# Reshaping a minibinder for a Pectinidae protein-disulfide reductase

The target is a protein-disulfide reductase from Pectinidae, possibly a single domain of it.

Target sequence: MAELKALLGDTLMKGTEKVSIEKALEGKTGICLYFSAHWCPPCRGFTPKLSEVYKKKTEEEFEIVFVSSDRSEGDFTAYYSEMPWYALTWENLGKLKDALSTKYAVTGIPKLVAITLDGTVIDMDGRGHVAVNQ

Starting binder: MSRREERRSARELEREIRRVLRRALRIIRRMEEGGFRRLARSAYRTYRELRRAFERGRFELRPLRRILRRLKAYLAYAPLLLELKAEEEEERRR

Predicted starting complex, target first:
Amino acid sequence: MAELKALLGDTLMKGTEKVSIEKALEGKTGICLYFSAHWCPPCRGFTPKLSEVYKKKTEEEFEIVFVSSDRSEGDFTAYYSEMPWYALTWENLGKLKDALSTKYAVTGIPKLVAITLDGTVIDMDGRGHVAVNQ
Amino acid sequence: MSRREERRSARELEREIRRVLRRALRIIRRMEEGGFRRLARSAYRTYRELRRAFERGRFELRPLRRILRRLKAYLAYAPLLLELKAEEEEERRR
Repeated sequence: MAELKALLGDTLMKGTEKVSIEKALEGKTGICLYFSAHWCPPCRGFTPKLSEVYKKKTEEEFEIVFVSSDRSEGDFTAYYSEMPWYALTWENLGKLKDALSTKYAVTGIPKLVAITLDGTVIDMDGRGHVAVNQ
Repeated sequence: MSRREERRSARELEREIRRVLRRALRIIRRMEEGGFRRLARSAYRTYRELRRAFERGRFELRPLRRILRRLKAYLAYAPLLLELKAEEEEERRR
């Protein structure tokens, strides 16, 4: 858990509320970091698809965390209101997003990176398998 | 942590490992058949690593837990990917 706190912060957003990362990830084995922004047309197409899958998932042990590249808190808040999963807080996005992008070699969005709760990468190319329109 | 808690933790870990090993190959095959061959190969290597470490009986709990967590994450991630692919296919057919 300490490794994830260094990467994501001590709290996450769920809806309009802040939740401790321990509580958010209780019972989970891993997370998908979803790098996205509303100004990105492919992201706007992908988010509804991911949302439908998230609502239908039969495996409860994997979570999704939105890592926003939106350019203002207002834009972040509006876009995130469309998502059913967790997100980095706006404060922690300012502190941590660039380091996360570097660590996981995020050069374009939308991108899914699957990791274990100790930060071990299990898939850095999840979008490349499924639905990347360039 | 007390000795009793350590023994309980070790038995819980062993049960979890056996449970995960029993169902892992089916899920890995689904990943492979679904077109996620590189990912399936990685999951299979982790499966073998866990199985070998567990079957030898000489293990430290932390390293074994780390391998187990990694395998479980692959197995939990696979349904997400398979469902995304199915959703994409379904939408294209409309």

All structures and binding effects described here are computed by a model, not measured.

## Round 1

Replacing binder residues Ala76→Ser + Glu83→Leu + Leu84→Met is predicted to be damaging. Leu84, on the binder's third helix, rests among the target's hydrophobic Phe46, Leu50, Val53 and Val130. Methionine reaches Leu112 but keeps only Phe46 from that group, suggesting a poorer fit. The binder's Ser76 also trades target Glu61 for Glu59, while Leu83 adds Lys56, so no single cause is isolated. The starting binder remains the working design.

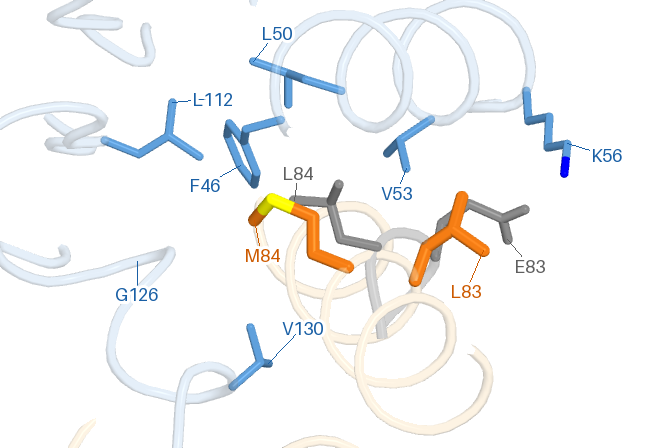
Leu84→Met and Glu83→Leu near target Phe46, Val53 and Lys56, with old side chains gray, new ones orange and target residues blue. The close-ups each come from a single predicted structure, whose polar contacts are dashed; only those that persist from model to model count as bonds in the text.

## Round 2

Arg70→Met + Ala76→Leu + Leu84→Ala + Glu87→Gln is predicted to be severely damaging. The model cannot place this variant reliably, so its contacts are unknown. Alanine may be too small for the hydrophobic site that binder Leu84 fills, and leucine may crowd the spot where Ala76 meets target Glu61 and Phe62.

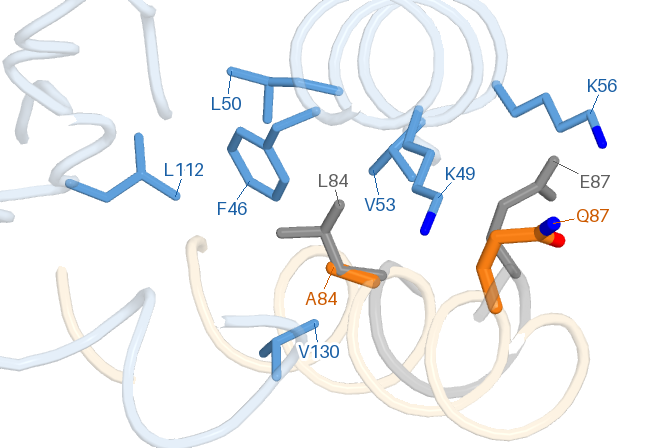
Leu84→Ala and Glu87→Gln, laid onto the earlier design's pose, near target Phe46, Lys49 and Val53.

## Round 3

The combination Val20→Ala + Lys72→Arg + Glu87→Leu is predicted to be advantageous. Binder Glu87 only grazes a target helix, whereas leucine lies against its Lys49 and Glu52. The nonpolar stems of charged residues can support a hydrophobic neighbor, and removing the glutamate may also relieve repulsion from Glu52.

The binder's Arg72 keeps target Thr29 and adds a salt bridge to Glu61, while position 20, on the first helix, has no lasting target contact with either side chain. The credit cannot be divided, and all three replacements enter the working design.

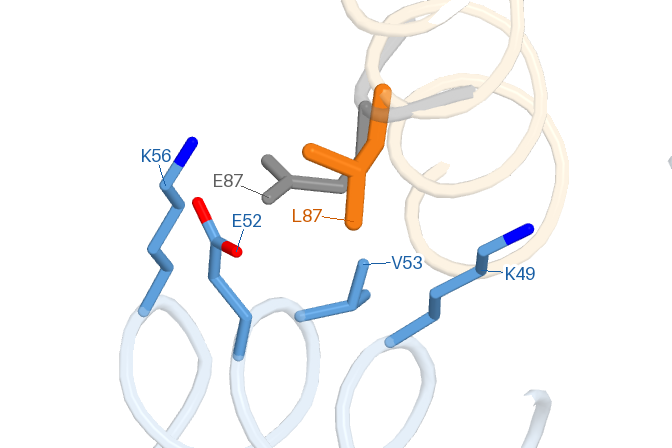
Glu87→Leu beside target Lys49, Glu52, Val53 and Lys56.

## Round 4

With Leu80→Ile + Leu84→Phe + Glu91→Asn, the predicted effect is damaging. The binder's Phe84 retains target Leu50, Val53 and Val130 but loses Phe46, perhaps because a rigid ring cannot settle as leucine does. Neutral Asn91 gives up the salt bridge to target Lys49, and Ile80 moves from target Ile64 to Phe62.

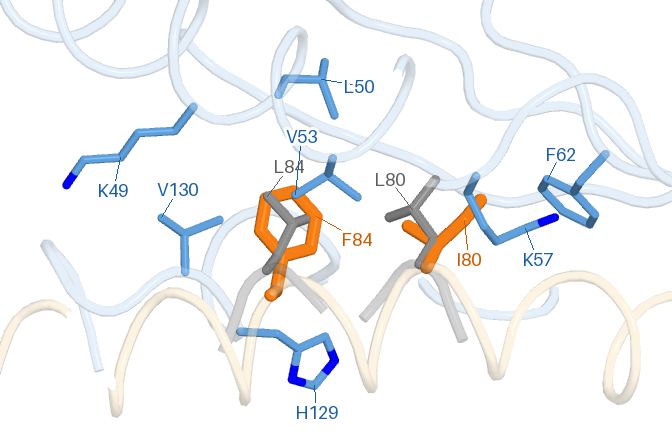
Leu84→Phe and Leu80→Ile near target Leu50, Val53, Phe62 and Val130.

## Round 5

Three aromatic replacements, Glu83→Tyr + Leu84→Phe + Glu88→Trp, are predicted to be strongly damaging. Binder Glu83 and Glu88 form salt bridges with target Lys56 and Lys49, respectively. Tyrosine substitutes a hydrogen bond, and tryptophan spreads over target Phe46, Lys49, Val130 and Ala131, but neither supplies a negative charge. Binder Phe84 also loses target Leu50 and Val130. The added bulk apparently cannot make up for these losses.

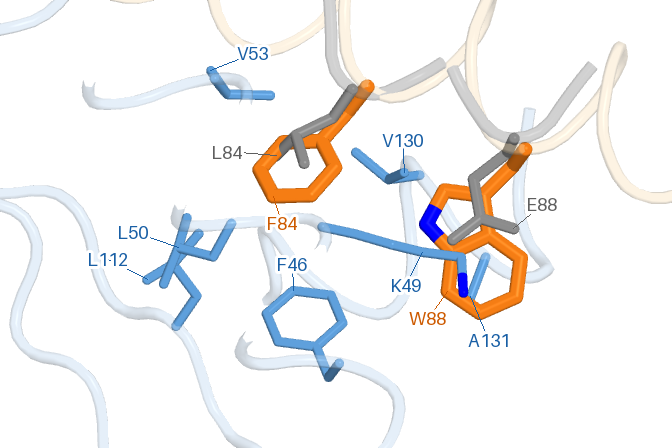
Leu84→Phe and Glu88→Trp near target Phe46, Lys49, Val130 and Ala131.

## Round 6

Tyr74→Glu + Leu84→Ile + Arg92→Lys is predicted to be damaging. Of the target residues around binder Leu84, isoleucine keeps only Phe46. The two are isomers, but isoleucine branches closer to the backbone, so shape probably matters here as well as hydrophobicity. The binder's Glu74 puts a charge against target Ile122, Lys92 loses hold of target Val132, and the whole binder shifts.

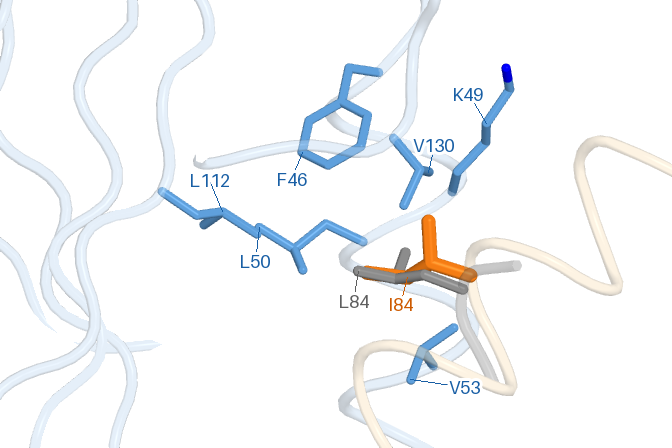
Leu84→Ile among target Phe46, Leu50, Val53 and Val130.

## Round 7

A large, damaging effect is predicted for Phe36→His + Tyr77→Phe + Leu81→Met. Binder Tyr77 lies against the target's strand residues Cys32, Phe62 and Ala114 and hydrogen-bonds to Asp123. Phenylalanine keeps those strand contacts but lacks the hydroxyl for the bond, which may help set the binder's position.

In a binder loop, the more polar His36 leaves target His129 and Val130. Binder Met81 only brushes Val130, and the pose changes.

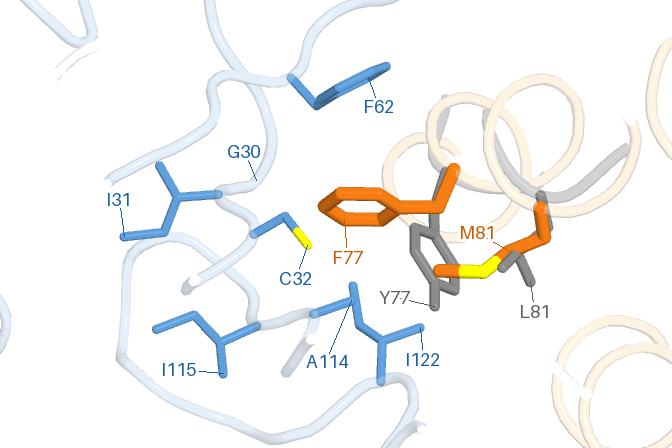
Tyr77→Phe and Leu81→Met, with target Cys32, Phe62, Ala114 and Ile122.

## Round 8

Arg72→Lys + Pro79→Leu + Leu80→Ile is predicted to be tolerated, with no clear change. The binder's Lys72 preserves the salt bridge to target Glu61, and position 79 has no persistent target contact before or after. Ile80 again exchanges target Ile64 for Phe62, one hydrophobic partner for another. The working design stays as it is.

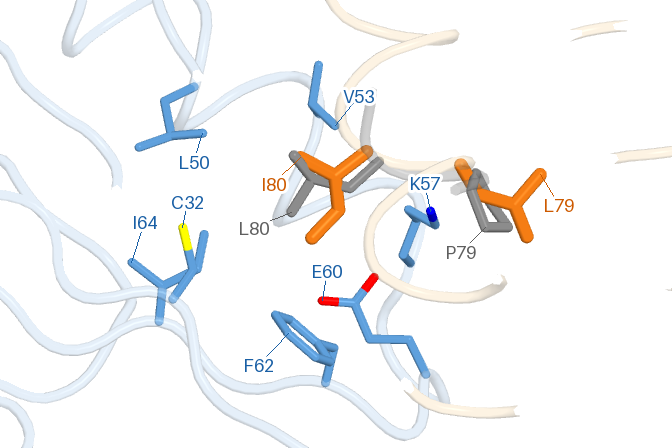
Leu80→Ile and Pro79→Leu near target Val53, Phe62 and Ile64.

## Round 9

The set Arg72→Asn + Ala73→Val + Tyr74→Gln + Leu81→Ile is predicted to be damaging. Short, neutral Asn72 loses the salt bridge to target Glu61, and Ile81 largely withdraws from target Gly126, His129 and Val130. Binder Gln74 still meets target Ile122, but with a more polar side chain. Val73 keeps target Thr29 and adds Gly30, Phe62, Thr116 and Ile122, showing that a variant can gain neighbors at one position and still fare worse.

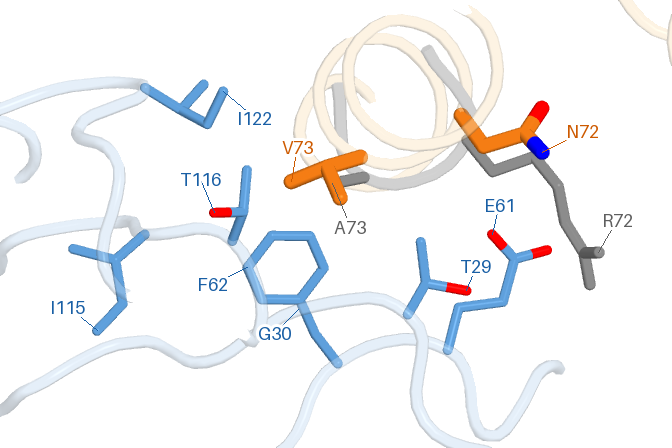
Ala73→Val and Arg72→Asn near target Thr29, Glu61, Phe62 and Ile122.

## Round 10

Ala76→Lys + Pro79→Glu + Glu83→Tyr + Glu91→Gln is predicted to be highly damaging. The binder's Lys76 stays against target Glu61 and Phe62 without gaining a salt bridge, and Glu79 makes no lasting contact. Tyr83 and Gln91 turn the salt bridges with target Lys56 and Lys49 into hydrogen bonds. Lost charge pairing and crowding at position 76 may both contribute.

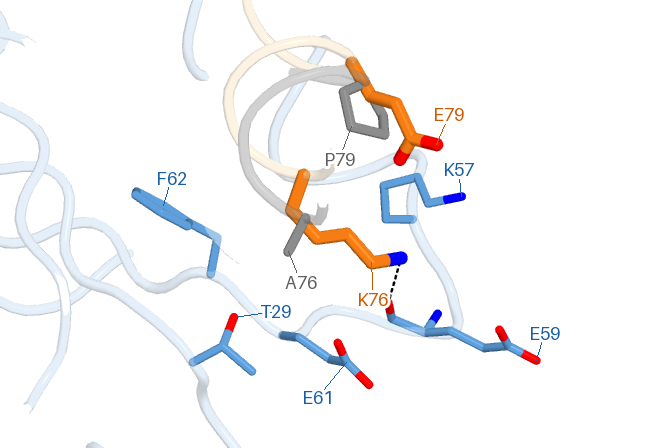
Ala76→Lys and Pro79→Glu near target Glu59, Glu61 and Phe62.

## Round 11

The model predicts that Arg72→Lys + Tyr74→Phe + Leu81→Met + Arg92→Ala is tolerated, leaving binding about the same. Binder Phe74 keeps a ring against target Ile122, and Ala92 still meets Val132. Met81 holds target Gly126 and Val130 but not His129. This time Lys72 makes no bridge to target Glu61, so that pairing seems dispensable here. None of these replacements is carried forward.

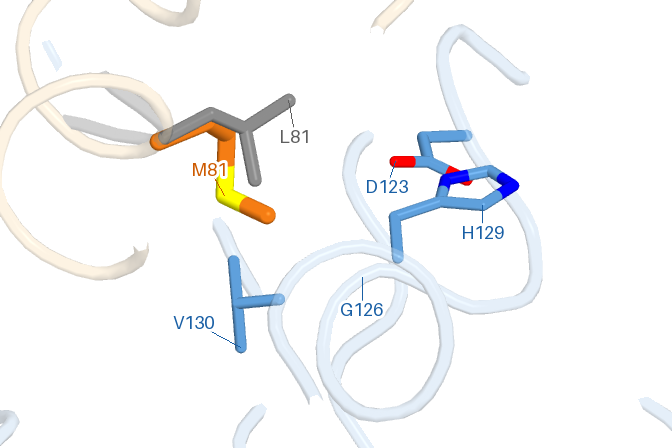
Leu81→Met beside target Gly126, His129 and Val130.

## Round 12

Gly34→Ser + Tyr74→Phe + Leu87→Ile is predicted to be tolerated, with no evident gain or loss. Binder Ile87 meets target Lys49 and Glu52 just as leucine does, suggesting that this site accepts either branching pattern. Phe74 loosens its contact with target Ile122, and Ser34, like the glycine, has no stable target partner. The working design is unchanged.

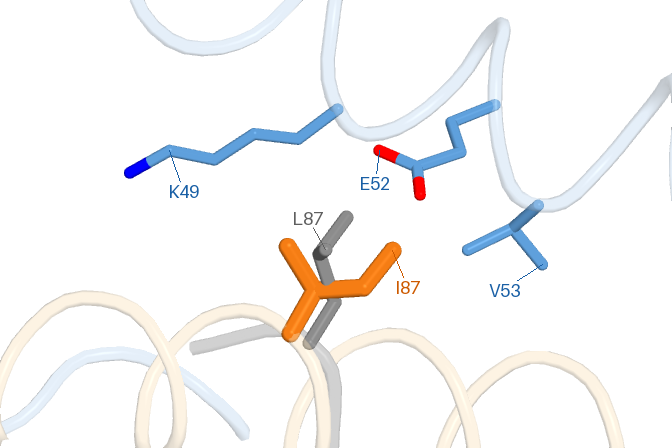
Leu87→Ile beside target Lys49, Glu52 and Val53.

## Round 13

For Arg70→Thr + Leu81→Val + Glu83→Met + Glu91→Pro, the prediction is a tolerated, essentially neutral change. Binder position 70 is marginal to the interface either way, but Val81 loses its target contacts. Met83 lies against target Val53 and Lys57, and the salt bridges from positions 83 and 91 both disappear.

The contacts do not explain why this costs so little, and the result cautions against blaming earlier losses on those bridges alone. The variant is not adopted.

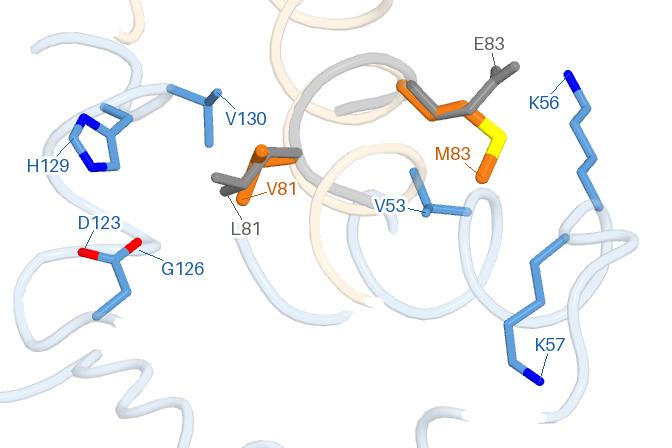
Glu83→Met and Leu81→Val near target Val53, Lys57, His129 and Val130.

## Round 14

Arg69→Asp + Leu81→Met + Glu89→Leu + Arg92→Ala is predicted to be advantageous. Binder Glu89 has no regular partner, whereas leucine gains a hydrophobic contact with target Val132, from which Ala92 mostly retreats. Met81 keeps target Gly126 and Val130, and Asp69, like the arginine, only skims Thr29.

Met81 and Ala92 also appear in the neutral round 11, which points to Leu89 as a plausible contributor, though it is not tested alone. All four replacements join the working design.

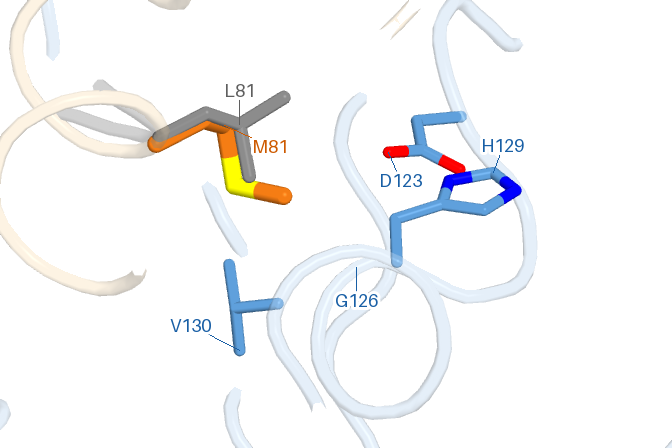
Leu81→Met near target Asp123, Gly126, His129 and Val130.

## Round 15

Together, Arg70→His + Ala76→Leu + Glu88→Lys are predicted to be severely damaging. Binder Glu88 pairs with target Lys49 and touches Val130 and Val132. Lysine, probably repelled by Lys49, abandons these contacts and hydrogen-bonds to the backbone of target Arg127. The bulkier Leu76 loses target Phe62, His70 adds Thr116, and the binder shifts away from target Thr29.

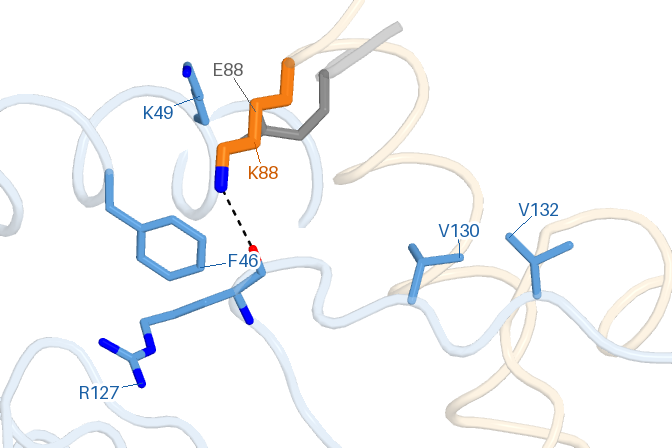
Glu88→Lys near target Lys49, Arg127, Val130 and Val132.

## Round 16

Leu39→Phe + Tyr77→Phe + Glu91→Asn is predicted to be damaging. As in round 7, binder Phe77 loses the hydrogen bond to target Asp123 and the pose moves. Phe39, on the second helix, gains firmer contact with target Ile122 and a backbone hydrogen bond to Asp125, but binder Phe36 leaves target His129 and Val130. Asn91 also forfeits the bridge to target Lys49.

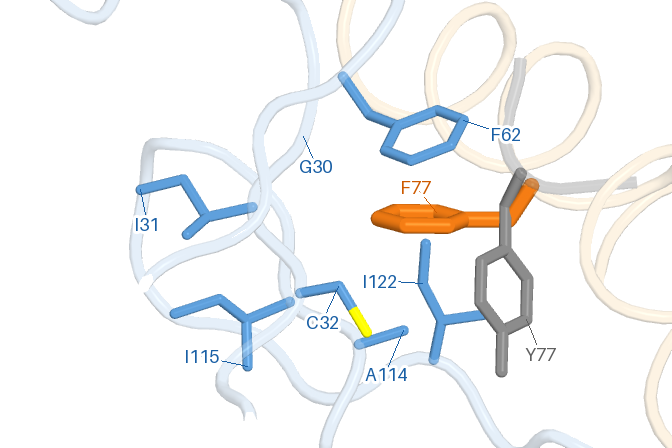
Tyr77→Phe among target Gly30, Cys32, Phe62 and Ala114.

## What the predictions favor

The best design is the working design from round 14, carrying Val20→Ala + Arg69→Asp + Lys72→Arg + Leu81→Met + Glu87→Leu + Glu89→Leu + Arg92→Ala. It is predicted to bind far better than the starting binder, with a confidently modelled interface.

Final binder: MSRREERRSARELEREIRRALRRALRIIRRMEEGGFRRLARSAYRTYRELRRAFERGRFELRPLRRILDRLRAYLAYAPLMLELKALELEEARR

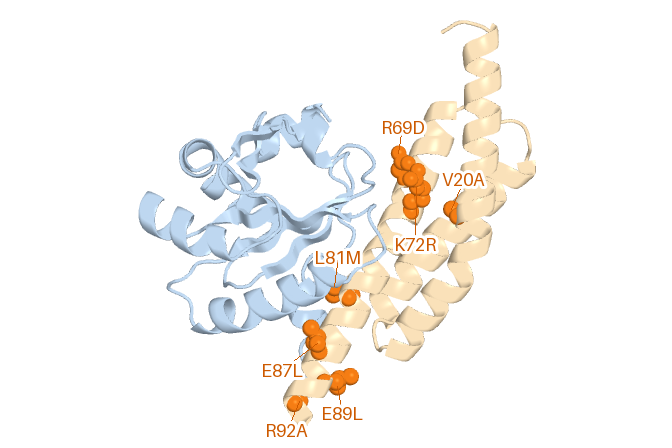
The final complex, with the target pale blue, the binder pale orange and side chains that differ from the start as orange spheres.

The binder's third helix carries most of the interface. The predictions favor leucine at 84, against target Phe46, Leu50, Val53 and Val130; tyrosine at 77, bonded to target Asp123; a small alanine at 76, beside target Phe62; and glutamate at 88, paired with target Lys49. Every variant altering one of these fares worse, although each includes other replacements.

Around this core, they favor leucine or isoleucine at binder position 87 along target Lys49 and Glu52, leucine at 89 near target Val132, a positive residue at 72 near target Glu61, and aromatic rings at 36 and 74. Binder positions 81, 83 and 91 allow more variation.

The changes they disfavor are reshaping Leu84, removing the Tyr77 hydroxyl, enlarging Ala76, and removing or reversing the charge of Glu88.